Engineer: The target is a DUF6325 family protein from unclassified Nocardioides, possibly one domain of it: MADDDAGVRRAVGLPAPDLDLVEYVVITLGGLSGAVTVARALKELVEASRLRILDLVAVVTDAEGHYTSIEPESVPGLAALHGVDGEVGGLLSEDDIALACGALKPSTSALILVVEDRWAQLLSDAAREGGGRIVGGERIPRHRIAQSLRAAGYRTADVYQEGV

The starting minibinder is: NEEEEARKRGGIMPFIKALKEFLEIVRRMLKDEGIKISDETFVRMLIAYMRSQGFSDEAIERYKNFALRLFRSLKARL

Analyst: Every structure and binding outcome here is computed, not measured.

Engineer: What does alanine in place of Ile16, in binder helix 2, do?

Analyst: Predicted affinity is lower. Isoleucine rests against the target's Leu19 and Val22, while alanine only grazes Leu19, probably leaving that hydrophobic patch underfilled. Ile16 stays.

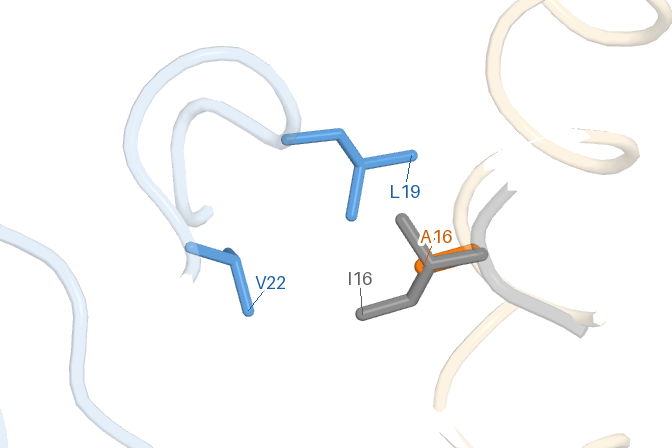
Alanine in place of Ile16 near target Leu19 and Val22, with the old side chain gray, the new orange and target residues blue. The close-ups each come from a single predicted structure, whose polar contacts are dashed; a bond that most other predictions lack is treated as absent in the text.

Engineer: And tryptophan in place of binder Arg69, in helix 4?

Analyst: The modelled interaction gets stronger. Arginine pairs with the target's Glu87 but sits near its like-charged Arg52. Tryptophan spreads over target Leu14 through Pro17 and Val88, and hydrogen-bonds to the Leu14 backbone. These nonpolar loops seem to suit a broad ring. This mutant becomes the running best.

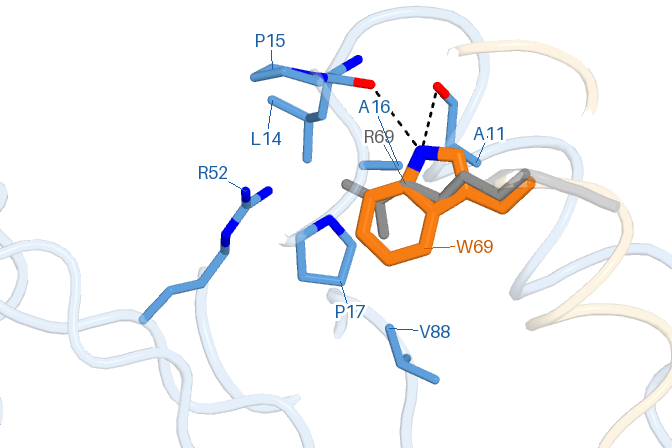
Tryptophan in place of Arg69, with target Leu14 through Pro17, Arg52 and Val88.

Engineer: What about leucine in place of Phe66, in the same helix?

Analyst: The ranking is about level, so Phe66 remains. Leucine keeps target Pro17 but loses Leu19 and Leu91. Binder Arg62 now leans on Leu91, which may compensate.

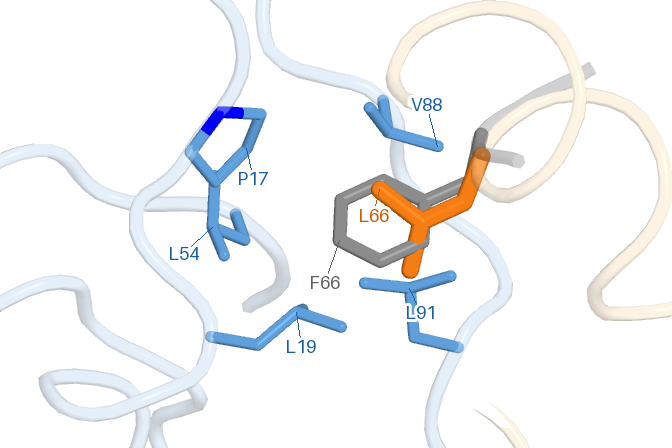
Leucine in place of Phe66, with target Pro17, Leu19 and Leu91.

Engineer: Suppose the binder gets alanine in place of Gly10, in helix 1, and lysine in place of Arg72, in helix 4?

Analyst: Predicted affinity hardly moves, and neither is kept. Glycine skims target Ser93, and alanine skims Ser93 and Asp95. Arginine has no lasting contact here, and lysine only brushes target Val12.

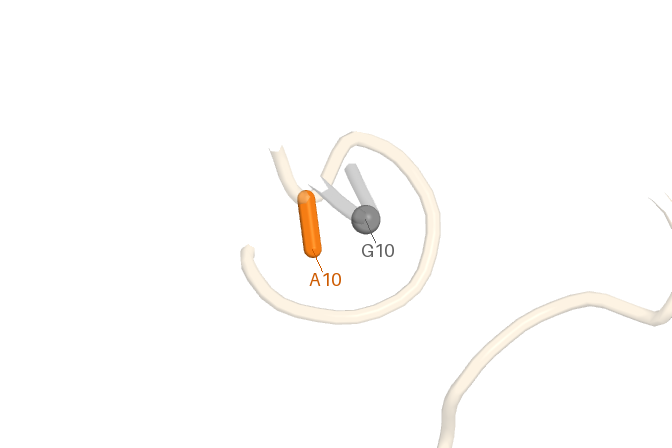
Alanine in place of Gly10, with no target residue near enough to draw.

Engineer: How does arginine in place of Tyr63, in binder helix 4, fare?

Analyst: The calculation favors it, making it the running best. Arginine retains tyrosine's hydrogen bond to the target's Leu91 backbone, adds one to Ser93, and forms a salt bridge with Asp96. Binder Arg62 also gains bonds to the target's Gly90 and Leu92 backbone. This polar network plausibly outweighs the lost ring packing on Leu91.

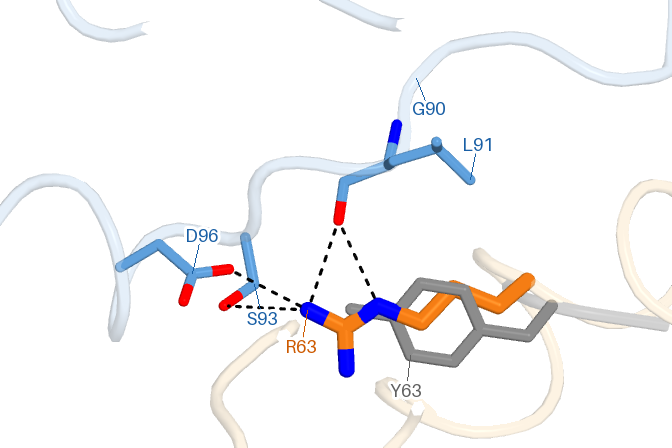
Arginine in place of Tyr63, with target Leu91, Ser93 and Asp96.

Engineer: What about glutamine in place of Arg7, in binder helix 1, with valine in place of Leu70, in helix 4?

Analyst: The pair ranks better, and both enter the running best. Arginine only brushes target Asp95, whereas glutamine hydrogen-bonds to Asp96 and lies against Leu99. The smaller valine keeps target Leu19 but gives up Ala16 and Pro17. Neither mutation can be credited alone.

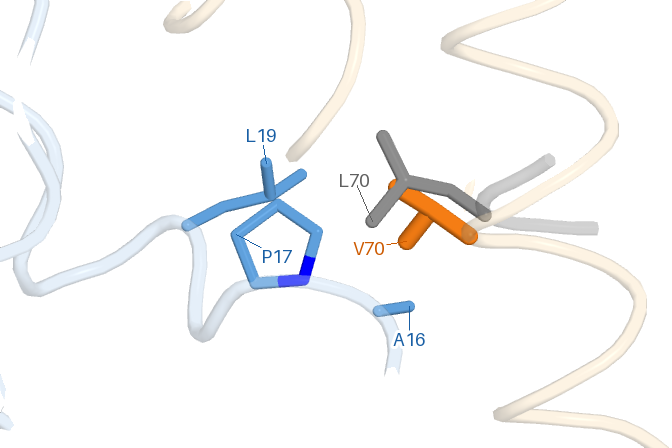
Valine in place of Leu70, with target Ala16, Pro17 and Leu19.

Engineer: And glutamate in place of binder Trp69?

Analyst: The modelled interaction weakens, so tryptophan stays. Glutamate forms a salt bridge with target Arg10, but loses the backbone bonds to Ala11 and Leu14 and the ring's wide nonpolar contact. A charge pair apparently cannot replace them.

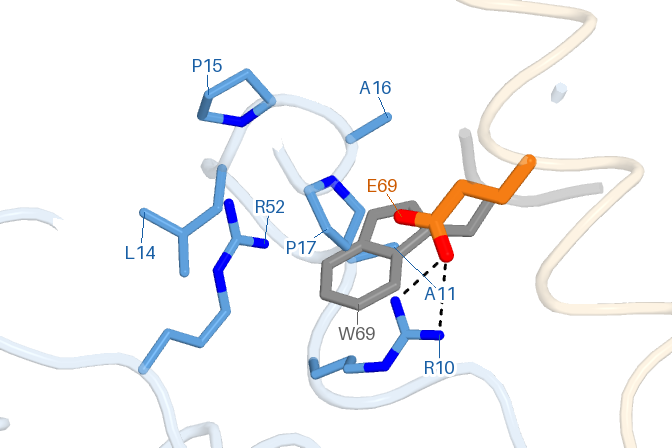
Glutamate in place of Trp69, with target Arg10, Ala11 and Leu14 through Pro17.

Engineer: Does glutamate in place of Lys17, in binder helix 2, matter?

Analyst: The calculation is essentially indifferent, and Lys17 is retained. Neither side chain steadily touches the target, which probably explains why reversing the charge does so little.

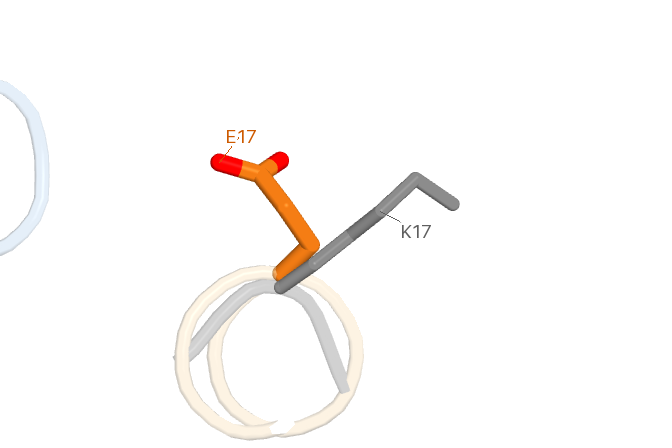
Glutamate in place of Lys17, with no target residue within drawing range.

Engineer: What happens with glycine in place of Ile12, in that helix?

Analyst: Predicted affinity is far lower. The backbone bond to target Asp96 survives, but packing against Asp96 and Val114 disappears, and binder Ile16 slips off target Leu19. Isoleucine looks like a hydrophobic anchor, and glycine may also loosen the helix. Ile12 stays.

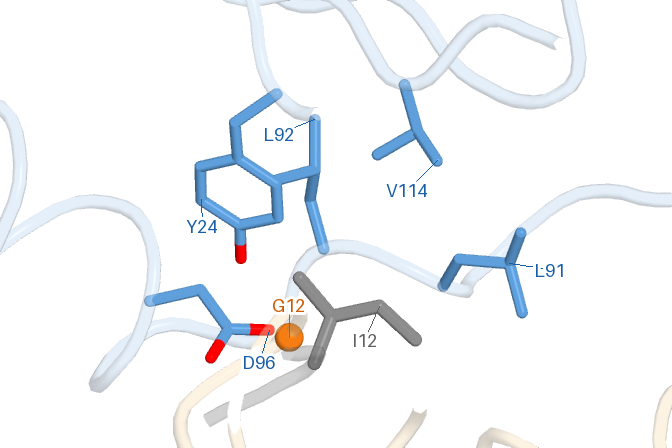
Glycine in place of Ile12, with target Tyr24, Asp96 and Val114.

Engineer: How about asparagine in place of Arg72 and valine in place of Ser73, both in binder helix 4?

Analyst: This mutant ranks worse and is dropped. Valine sits more snugly on target Ala16 than serine does, but asparagine loses the contact arginine now has with Val8 and only grazes Val12. Binder Trp69 also loses packing against target Leu14 and Val88. That disturbance may be the cost, and either mutation could cause it.

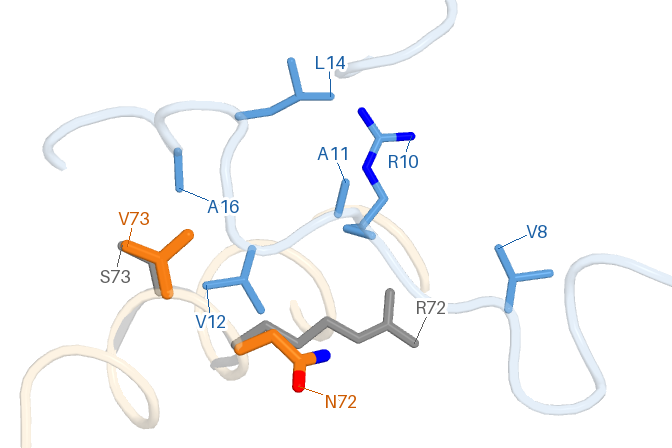
Valine in place of Ser73 and asparagine in place of Arg72, with target Val8, Val12 and Ala16.

Engineer: And asparagine in place of binder Gln7, with histidine in place of Arg63?

Analyst: The calculation strongly disfavors them, and neither is kept. The shorter asparagine loses target Asp96 and Leu99. Histidine still touches target Leu91 but lacks arginine's hydrogen bonds and salt bridge. Binder Ile12 also leaves target Val114, so the blame is hard to divide.

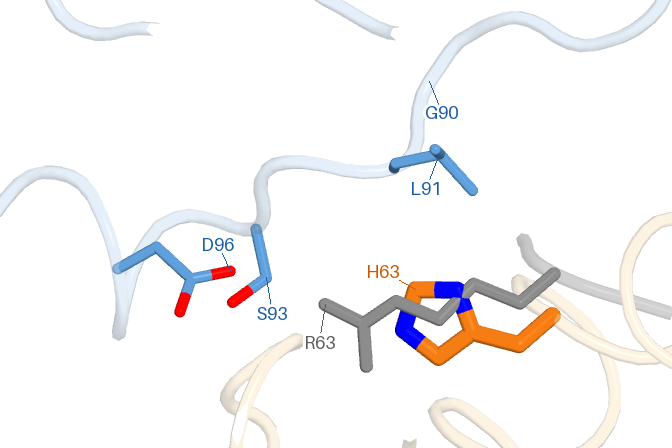
Histidine in place of Arg63, with target Leu91, Ser93 and Asp96.

Engineer: What does glutamate in place of binder Gln7 do alone?

Analyst: Predicted affinity is about the same, and Gln7 remains. Glutamate also loses target Asp96 and Leu99, so those contacts seem dispensable. That hints that histidine was the more costly mutation in the previous pair.

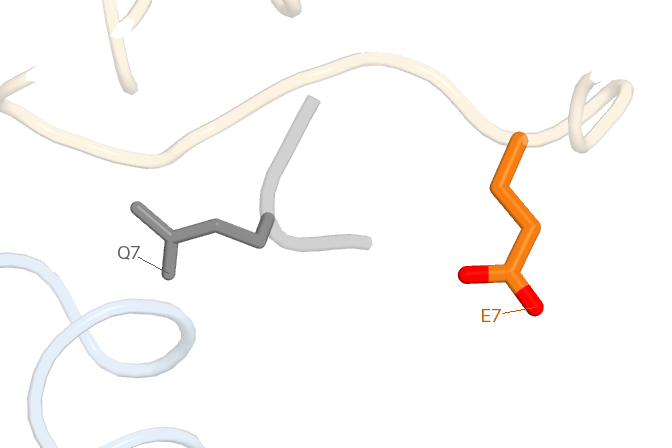
Glutamate in place of Gln7, with the old binder overlaid on the new pose and no target residue close enough to draw.

Engineer: And valine in place of Ala6, in binder helix 1?

Analyst: The modelled interaction is little changed, so Ala6 stays. Alanine merely skims target Asp95 and valine makes no lasting contact, suggesting a peripheral position.

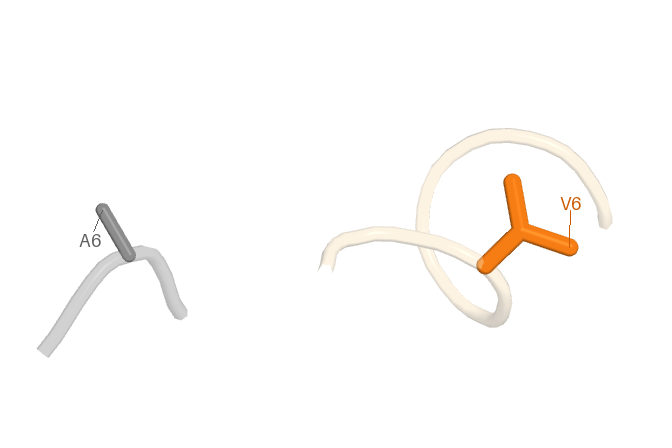
Valine in place of Ala6, with the old binder overlaid on the new pose and no target residue close enough to draw.

Engineer: What about aspartate in place of Lys20, in binder helix 2?

Analyst: It ranks worse, and lysine stays. Lysine lies against target Leu19 and pairs with Asp20, though near the positive Arg133. Aspartate pairs with Arg133, but faces Asp20's like charge and loses Leu19. Satisfying Asp20 while covering Leu19 seems to matter more.

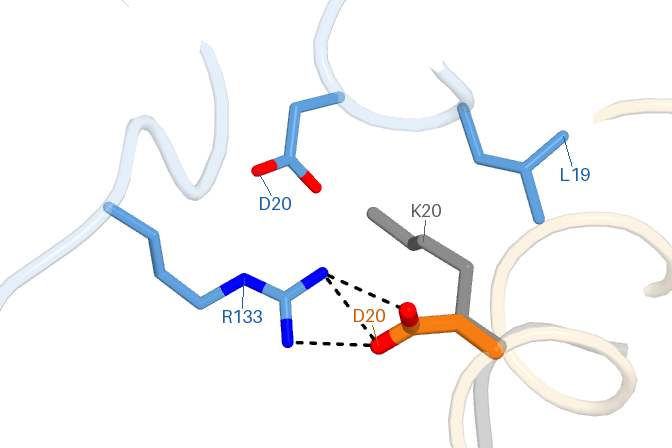
Aspartate in place of Lys20, with target Leu19, Asp20 and Arg133.

Engineer: How does lysine in place of binder Arg63 compare?

Analyst: Predicted affinity drops, so arginine remains. Lysine makes the same kinds of contact with target Leu91, Ser93 and Asp96, leaving the result largely unexplained. Binder Arg62 does lose its bond to the target's Leu92 backbone, and arginine's flat, multi-donor tip may organize this site better.

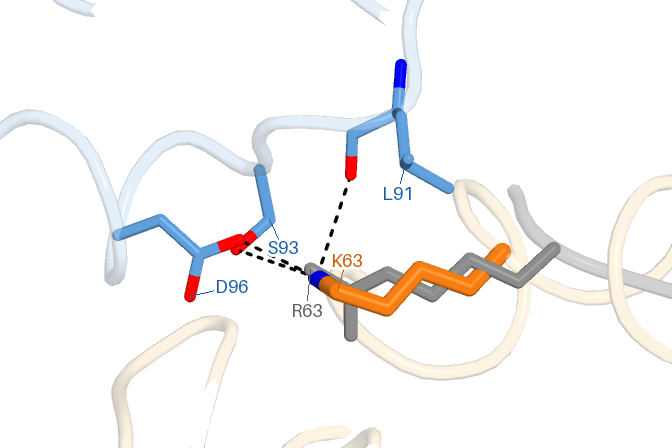
Lysine in place of Arg63, with target Leu91, Ser93 and Asp96.

Engineer: And tyrosine back in place of binder Arg63?

Analyst: The calculation disfavors it, and Arg63 stays. Tyrosine holds target Leu91 but loses Ser93 and Asp96, while binder Arg62 lets go of target Gly90 and Leu91. Again, arginine appears to support its neighbor as well as making its own bonds.

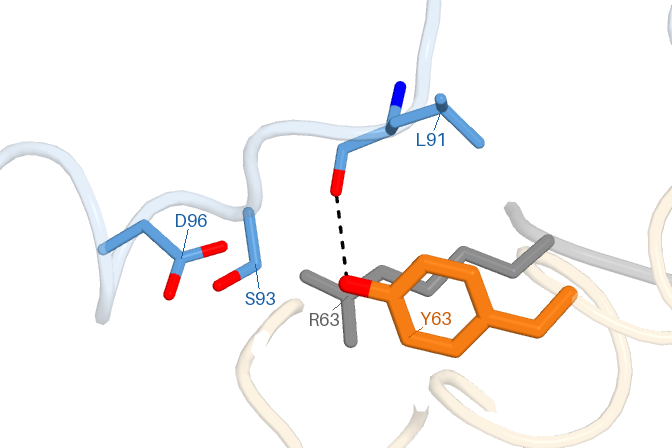
Tyrosine in place of Arg63, with target Leu91, Ser93 and Asp96.

Engineer: What about isoleucine in place of binder Trp69, with leucine in place of Val70?

Analyst: The modelled interaction gets weaker, and neither is kept. Leucine regains target Pro17 alongside Leu19, but isoleucine only brushes Ala16 and Glu87, without tryptophan's reach or backbone bonds. Losing the ring is the likelier cause, though this pair does not isolate it.

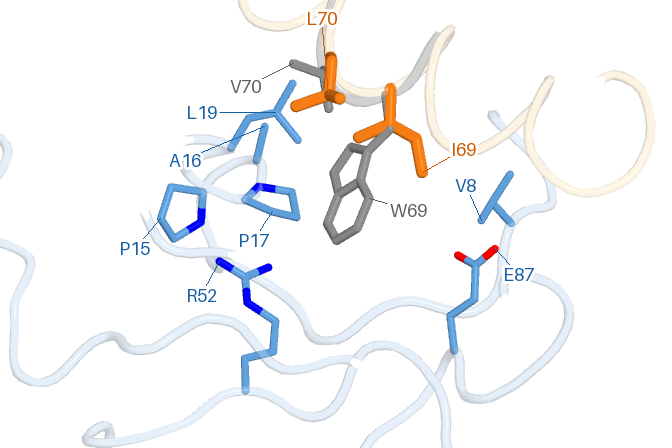
Isoleucine in place of Trp69 and leucine in place of Val70, with target Ala16, Pro17, Leu19 and Glu87.

Engineer: Which design comes out best overall?

Analyst: The one carrying Gln7, Arg63, Trp69 and Val70, which ranks far better than the start and has a confidently predicted interface: NEEEEAQKRGGIMPFIKALKEFLEIVRRMLKDEGIKISDETFVRMLIAYMRSQGFSDEAIERRKNFALWVFRSLKARL

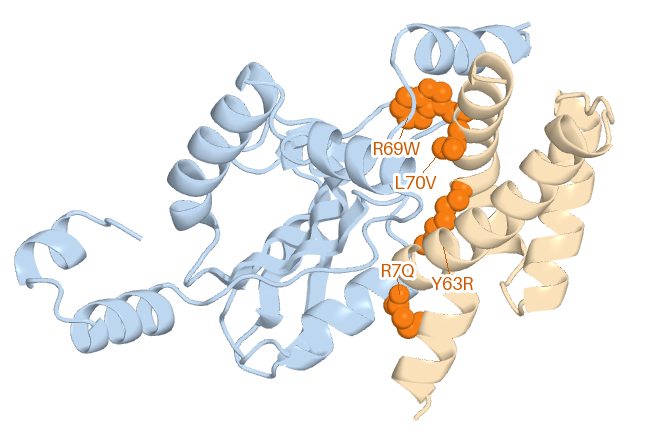
The final complex, with the target pale blue, the binder pale orange and side chains that differ from the start as orange spheres.

Engineer: So what does this target want from a binder?

Analyst: The predictions favor hydrophobic bulk in helix 2, with Ile12 against target Val114 and Ile16 against target Leu19, followed by a long, positive Lys20 facing target Asp20. In helix 4, they favor tryptophan at 69, covering the target's Leu14 to Pro17 loop and bonding to its backbone. They also favor arginine at 63, linking target Leu91, Ser93 and Asp96 while binder Arg62 holds the adjacent backbone.

Binder positions 6, 7, 17 and 66 tolerate the single mutations tried, and Val70 is supported only together with Gln7. The predictions argue against shrinking Ile12 or Ile16, putting an acidic residue at 20 or 69, and replacing Arg63, even with lysine.